The target was hypoxanthine-guanine phosphoribosyltransferase from Candidatus Hepatoplasma crinochetorum.

Target sequence: MGTENNYLLKTIKTDQEINKAVSNLAKILNNRFNNEKVVFIIIMKGGLYLGLDLARKCKFDIAFDFIYSNSYYLNKKLNKPKITYKKTIDLKNENIIIIDDLIDSGETIFKIIKILKKQKPLSISVIALYNKRRNNEFLKDIKKYICFSEIPPGFLLGYGLDYDEKYRNLNYLGIIKSNNIKE

Starting nanobody, numbered sequentially along the chain: QVQLQESGGGLVQAGGSLRLSCAASGGTLGDYIMAWFRQAPGKAREFAAGITATGSSIDYEDSVKGRFTISRDNAKNTMYLQMNSLKPEDTAVYYCAAQDASQPYSFDDEEFYTYWGKGTQVTVSS

In silico complex, binder last:
């Protein structure tokens, strides 16, 4: 049996549920940014699906730029995320929305916000599928829009989220409930 | 339709405490993201505190953080705001607000919330 159709994967948000959440969020953004230009900063690779699907439902002008954020985990003691940002759009006086898949501690997004603030944008907001942490100390002064308020605990994948670079292209959000998630 | 009713407001001296309650009828609060907003005389209404339906996420406006505690008791269909170390600047009408937890949310966005109480006055004297 394949891993994507196996006992290892349970659907928690269907394609239809995600589409409804993204559509409702776009409606909120359309009201906020009526007749304005916004720059979407997509955090690669997890934010890709949310960022593009959201942009296609917005009715204001959107430009894109991209930031890669890599953290070393498992079998490595590298604790500092590497942020790669090759600016293609001037952000001065622009409204910026940073789009990521999940907010964990918010520390990586906070570092990205500090980098972007050097360009003196008009505003910075954050959008994510889910906020995993009750504590928002790193993002306490940042307007946040979150697609889903309640997700069961577990390892999330699909809709941009991966397990070992697999499952990103699933159109739904799933959870792995295996005893040991080892390859 | 859920209907919200605030209580617990009143007059208190600076440094004192109050506990606000927001009781719901016509719906189950456990299905809602909730918040407290406040409006001082002559000012726009502003976010004070927010909580998700299960309490999985909580947020506070900076000026109240560490002094105010939002909580909920879904079995009693009620949300609370414990306000300690009150200052004259906390004088305002306090509103509870709610939105369906299945919606995307932004705690401090007034336009996110569909259901509002009528408010309760809190006055903090020096």
């Amino acid at each position: 049996m394949g891993t994507e159709n196996n006992y290892l994967l349970k659907t928690i948000k269907t394609d239809q549920e995600i589409n409804k959440a993204v559509s409702n969020l776009a409606k909120i953004l359309n009201n906020r940014f009526n007749n304005e230009k916004v720059v979407f900063i997509i955090i690669m690779k997890g934010g890709l699906y949310l960022g593009l699907d959201l942009a296609r439902k917005c009715k204001f002008d959107i430009a894109f730029d991209f930031i890669y954020s890599n953290s070393y985990y498992l079998n490595k003691k590298l604790n500092k995320p590497k942020i790669t940002y090759k600016k293609t759009i001037d952000l001065k006086n622009e409204n910026i929305i940073i789009i990521d898949d999940l907010i964990d501690s918010g520390e990586t997004i906070f570092k990205i916000i500090k980098i972007l603030k050097k360009q003196k944008p008009l505003s910075i907001s954050v959008i994510a599928l889910y906020n995993k942490r009750r504590n928002n100390e790193f993002l306490k002064d940042i307007k946040k829009y979150i697609c889903f308020s309640e997700i069961p605990p577990g390892f999330l994948l699909g809709y941009g989220l991966d397990y070992d670079e697999k499952y990103r292209n699933l159109n739904y959000l799933g959870i792995i409930k295996s005893n040991n998630i080892k390859e | 339709q859920v209907q919200l009713q605030e209580s617990g407001g009143g007059l208190v001296q600076a440094g004192g405490s109050l506990r606000l309650s927001c009781a719901a009828s016509g719906g189950t609060l456990g299905d809602y993201i909730m918040a407290w907003f406040r409006q001082a005389p002559g000012k726009a209404r502003e976010f004070a505190a927010g909580i998700t339906a299960t309490g999985s996420s909580i947020d506070y406006e900076d000026s109240v953080k560490g002094r105010f505690t939002i909580s909920r008791d879904n079995a009693k269909n009620t949300m609370y705001l414990q306000m300690n170390s009150l200052k004259p600047e906390d004088t305002a009408v306090y509103y509870c607000a709610a939105q369906d937890a299945s919606q995307p949310y932004s705690f401090d966005d007034e336009e996110f919330y569909t259901y509002w109480g009528k408010g309760t006055q809190v006055t903090v004297s020096s």

Every structure here was computed, and each statement about binding rests on an assessment of the predicted interface, not on a measurement.

## Design 1: Thr52→Phe

Thr52, in the binder's CDR2, packed against target Ser149. Replacing it with phenylalanine was predicted to impair binding severely. The ring still touched Ser149, but binder Ile33 and Ser56 lost hold of that residue, and binder Asp59 lost its salt bridge to target Lys144. Despite new packing elsewhere, the larger side chain probably unsettled a close fit.

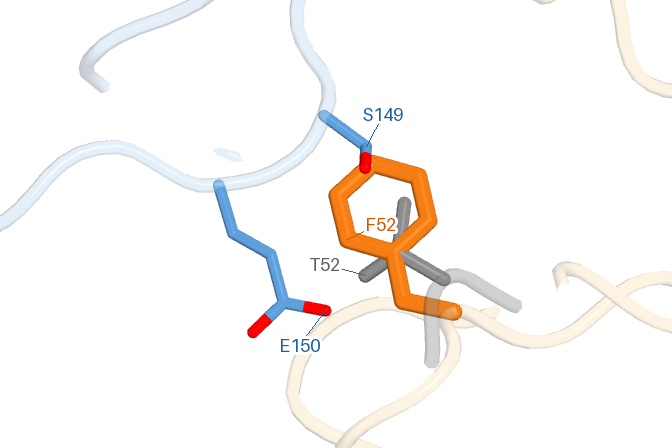
Thr52→Phe beside Ser149 and Glu150, with the old side chain gray, the new one orange and target residues blue. Each close-up shows one of several predicted models, with close polar atoms joined by dashes; the discussion ignores those that don't recur across predictions.

## Design 2: Ile33→Tyr and Thr54→Asn

Binder Ile33, in CDR1, rested on target Ser149, while Thr54, in CDR2, packed against and hydrogen-bonded to target Glu150. The design was expected to be a weaker binder. Tyr33 found no stable partner, and Asn54 kept the packing and backbone hydrogen bond but not the side-chain bond. Binder Asp59's salt bridge also disappeared. Either substitution could have been responsible.

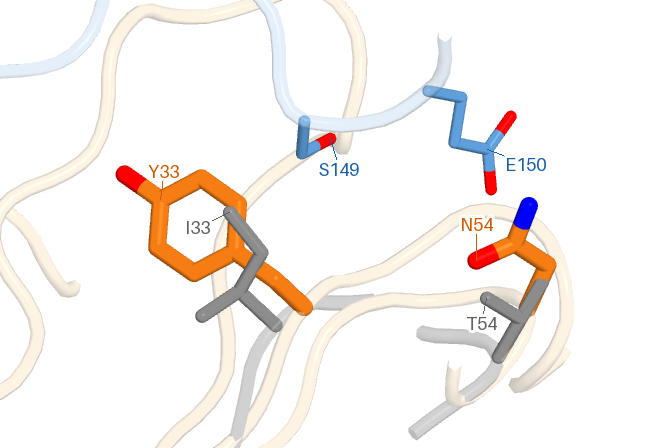
Ile33→Tyr and Thr54→Asn near target Ser149 and Glu150.

## Design 3: Tyr105→Trp

In the binder's CDR3, Tyr105 paired its backbone with target Ile146 and packed against Ile146 and Ser149. With tryptophan there, a far weaker binder was expected. The nanobody could no longer be placed reliably on the target. The larger indole may not have fitted while the backbones stayed paired.

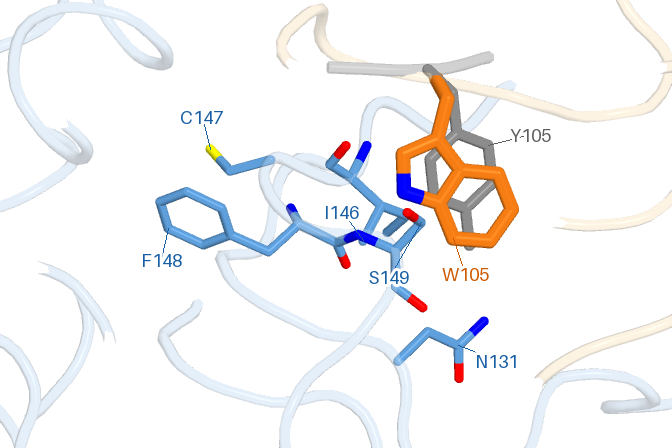
Tyr105→Trp with target Asn131 and Ile146 through Ser149.

## Design 4: Pro104→Trp and Asp109→Tyr

Both positions lay in the binder's CDR3. Pro104 nestled against the target's helical Ala21, Asn24 and Leu25 and its loop residue Cys147; Asp109 only grazed target Ile28, Lys143 and Tyr145. Together, the substitutions were predicted to impair binding greatly. No dependable complex emerged. Losing the well-packed proline seemed the likelier cause, though the effects were not separated.

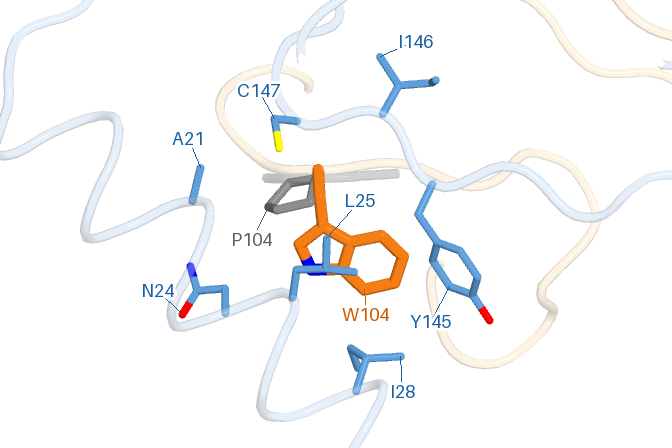
Pro104→Trp among target Ala21, Asn24, Leu25 and Cys147.

## Design 5: Asp59→Pro

Asp59, in the binder's CDR2, formed a salt bridge with target Lys144. The proline variant was expected to be a much weaker binder, and its position on the target was uncertain. Proline removes both the charge and the backbone NH, so it may have distorted the binder as well as breaking the bridge.

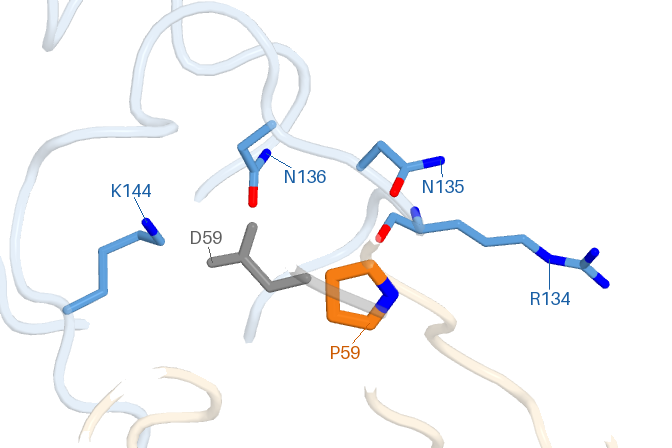
Asp59→Pro near target Arg134, Asn135 and Lys144.

## Design 6: Ser57→Pro and Tyr105→Lys

Binder Ser57, in CDR2, brushed target Asn131, Arg133 and Arg134, while Tyr105 lay against target Ile146 and Ser149. A large impairment of binding was predicted, with no credible docked arrangement. Lysine would replace a packing ring with a flexible, charged chain, and proline would constrain CDR2; either might have sufficed.

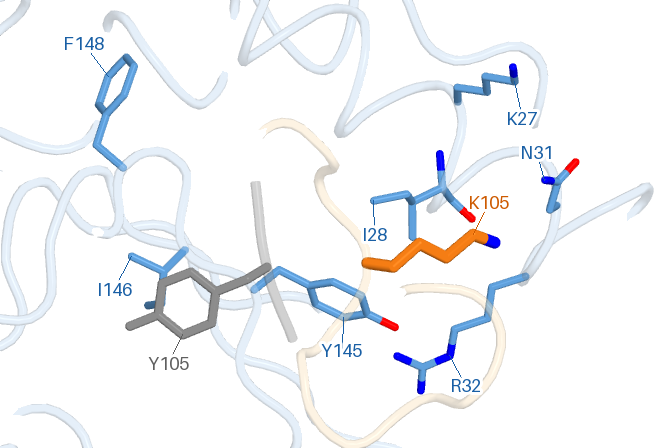
Tyr105→Lys, laid onto the earlier design's pose, near target Ile28, Tyr145, Ile146 and Phe148.

## Design 7: Thr54→Asn and Pro104→Met

Binder Thr54 hydrogen-bonded to target Glu150, and Pro104 sat between the target helix and Cys147. This pair was also predicted to impair binding severely, leaving the complex unresolved. Because Asn54 had still allowed docking in design 2, suspicion fell on Met104, which is hydrophobic but lacks proline's compactness and rigidity.

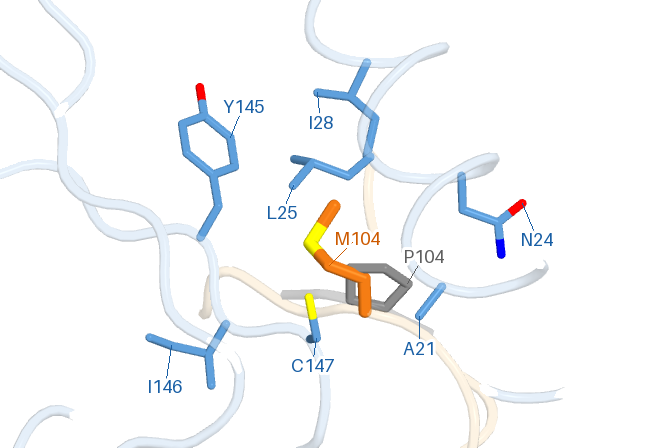
Pro104→Met beside target Ala21, Asn24, Leu25 and Cys147.

## Design 8: Pro104→Asp

This time binder Pro104, with its packing on target Ala21, Asn24, Leu25 and Cys147, was replaced alone. The result was expected to be a far weaker binder, again without a trustworthy placement. A charge would suit this largely nonpolar site poorly, but the tryptophan and methionine designs suggested that proline's shape and backbone restraint mattered too.

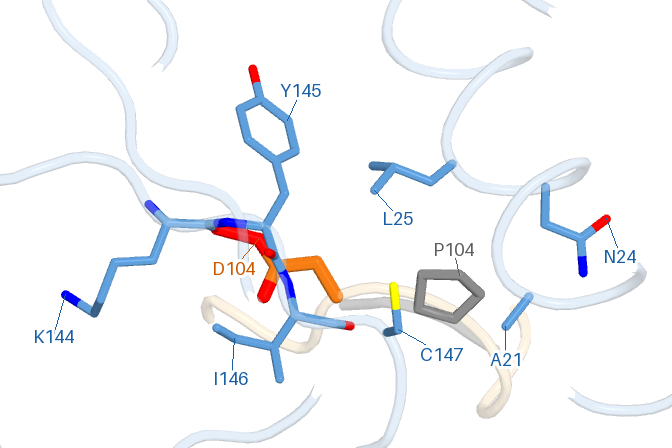
Pro104→Asp with target Ala21, Asn24, Leu25 and Cys147.

## Design 9: Gly55→Thr and Gln103→Arg

The backbone of binder Gly55, in CDR2, hydrogen-bonded to target Arg134, and Gln103, in CDR3, hydrogen-bonded to target Asn24. The combination was predicted to impair binding. Thr55 preserved its backbone bond, but Arg103 merely skimmed Asn24 and Cys147, and binder Asp59's salt bridge was lost. Those uncompensated losses may explain the decline. The starting nanobody remained the current lead.

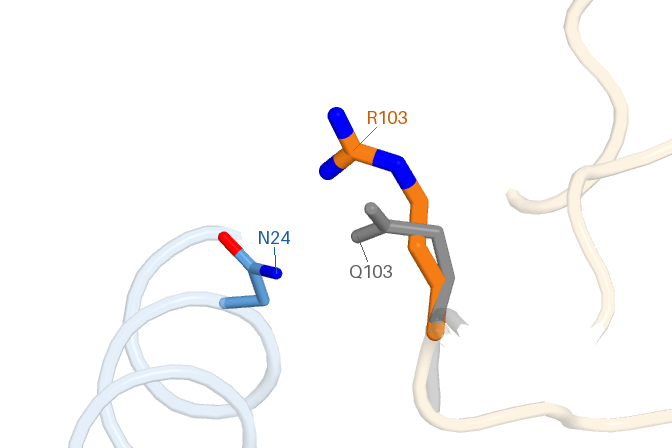
Gln103→Arg next to target Asn24.

## Design 10: Ile58→Phe and Gln103→Leu

Binder Ile58, in CDR2, packed on target Arg134, while Gln103 made its hydrogen bond to target Asn24. This design was expected to be a stronger binder and became the current lead, with both substitutions carried forward.

Phe58 packed on Arg134 and added a backbone-to-backbone hydrogen bond, and Leu103 leaned on target Lys20. Binder Ser57 also engaged Arg134, and Asp109 formed a salt bridge with target Arg32, although Ser56 released target Ser149. Arginine and lysine offer long hydrocarbon stems for nonpolar packing, so either substitution could have helped.

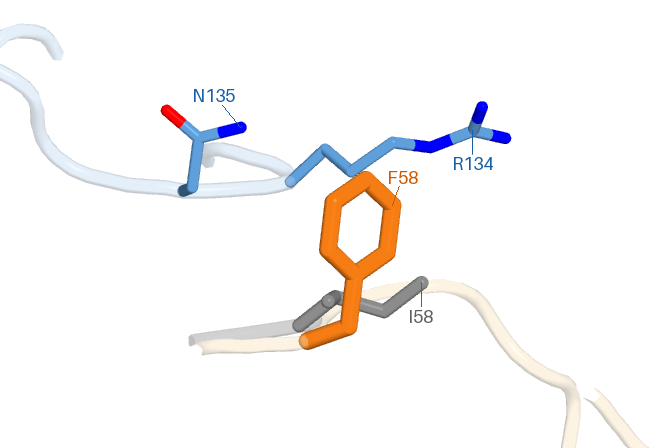
Ile58→Phe beside target Arg134 and Asn135.

## Design 11: Ser106→Thr and Asp108→Pro

In the binder's CDR3, Ser106 hydrogen-bonded to the backbone of target Lys144 and packed on Tyr145; Asp108 formed a salt bridge with target Lys143. A weaker binder than the current lead was expected. Thr106 kept serine's contacts, but Pro108 hardly reached Lys143. Binder Ser57 lost Arg134 and Asp109 lost Arg32, while Ser56 regained Ser149. These distant changes suggested a shift in how the loops sat.

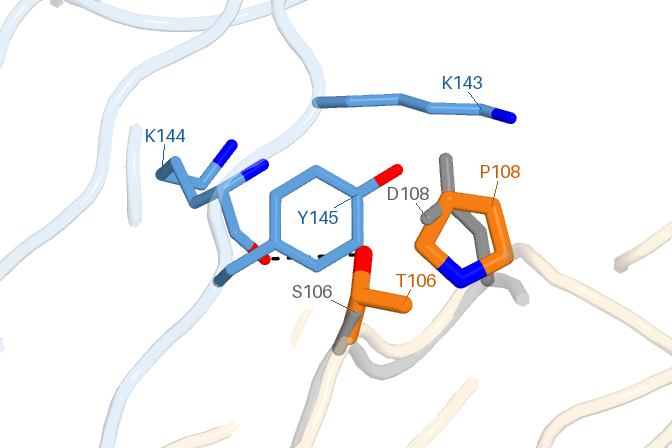
Ser106→Thr and Asp108→Pro along target Lys143, Lys144 and Tyr145.

## Design 12: Ser57→Lys and Asp108→Val

In the current lead, binder Ser57 hydrogen-bonded to the backbone of target Arg133 and Arg134 and packed on Arg134, while Asp108 paired with target Lys143. The substitutions were predicted to improve binding, and both entered the new current lead.

Lys57 hydrogen-bonded to target Tyr130 and the backbones of Asn131 and Ser149, packing along Tyr130, Asn131 and Arg134. Val108 scarcely touched Lys143. Lysine's reach probably supplied the gain, though it was never tried alone; the salt bridge at position 108 appeared dispensable.

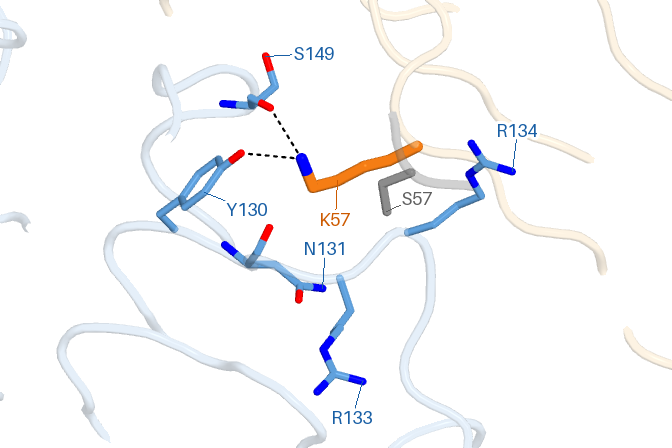
Ser57→Lys among target Tyr130, Asn131, Arg133, Arg134 and Ser149.

## Design 13: Thr52→Val and Leu103→Phe

Binder Thr52 lay against target Ser149, and Leu103 against target Lys20 and Asn24. Changing both was predicted to impair binding greatly. Val52 still touched Ser149, while Phe103 traded Lys20 for Ile28. Binder Lys57 lost target Asn131, and Phe112 lost target Leu25. The missing hydroxyl or the bulkier ring may have disturbed the fit, but the contacts did not fully explain so large a drop.

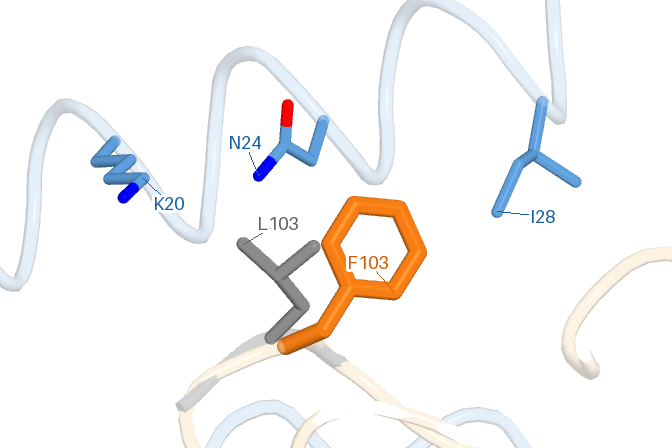
Leu103→Phe near target Lys20, Asn24 and Ile28.

## Design 14: Ser102→Thr

Ser102, in the binder's CDR3, made only glancing contact with target Lys20. Threonine was predicted to leave binding essentially unchanged and was not kept. It was just as peripheral, so the added methyl probably had little to pack against. Binder Lys57 stopped packing on target Asn131 without evident cost.

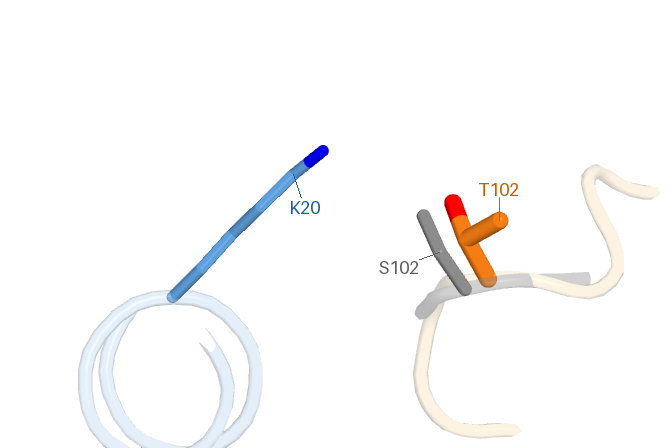
Ser102→Thr near target Lys20.

## Design 15: Phe112→Leu

Phe112, in the binder's CDR3, packed on target Leu25, Ile28 and Tyr145. The leucine variant was expected to be a stronger binder and became the current lead.

Leu112 retained Ile28 and Tyr145 but gave up Leu25. Binder Phe58 gained packing on target Asn135, and Val108 on Lys143. Lys57 exchanged its Asn131 contacts and Tyr130 packing for packing on Lys132. A smaller hydrophobic side chain may have let the whole interface settle more comfortably.

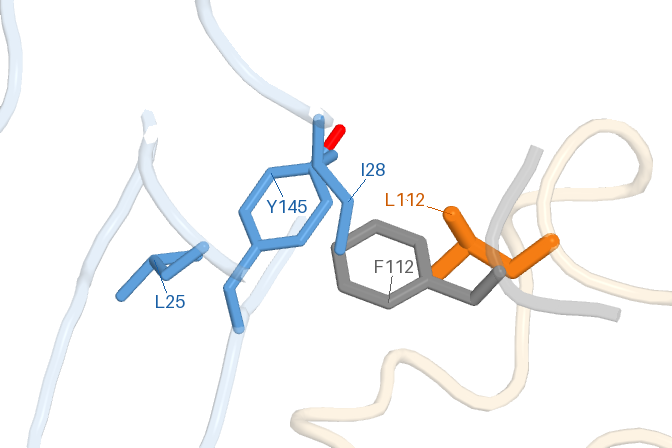
Phe112→Leu against target Leu25, Ile28 and Tyr145.

## The final design and what the target wants

Design 15 was the best overall, carrying Ser57→Lys, Ile58→Phe, Gln103→Leu, Asp108→Val and Phe112→Leu. Its interface was modelled with confidence, and it was expected to be a far stronger binder than the starting nanobody.

Final sequence: QVQLQESGGGLVQAGGSLRLSCAASGGTLGDYIMAWFRQAPGKAREFAAGITATGSKFDYEDSVKGRFTISRDNAKNTMYLQMNSLKPEDTAVYYCAAQDASLPYSFVDEELYTYWGKGTQVTVSS

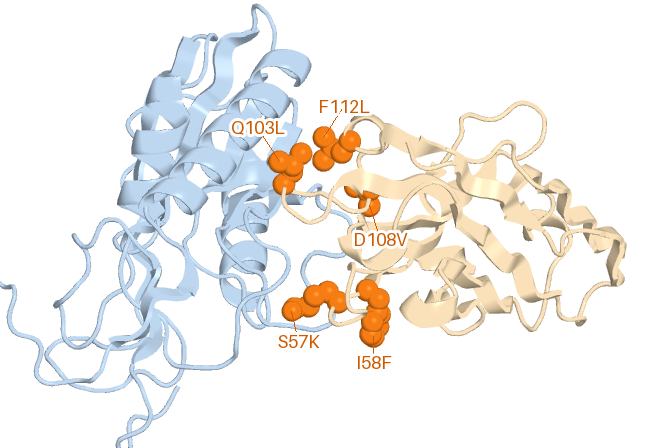
The final complex, with the target pale blue, the binder pale orange and side chains that differ from the start as orange spheres.

In CDR3, the predictions favored compact, rigid Pro104 between the target helix and Cys147, Tyr105 packed and backbone-paired with target Ile146, and a small hydroxyl side chain at 106 bonding to the backbone of target Lys144. At 112 they preferred leucine to phenylalanine against target Ile28 and Tyr145.

In CDR2, they favored threonines at 52 and 54, facing target Ser149 and Glu150. Long Lys57 and aromatic Phe58 suited the target loop from Tyr130 to Asn135, although each arrived with a partner substitution. Framework Asp62 and Lys65 supplied complementary charges for target Lys140 and Glu137.

The predictions argued against replacing Pro104 or Tyr105, adding a ring at 52, or placing proline at 59. Designs with proline at 57 or 108, or arginine or phenylalanine at 103, also fared worse, though those substitutions were never isolated.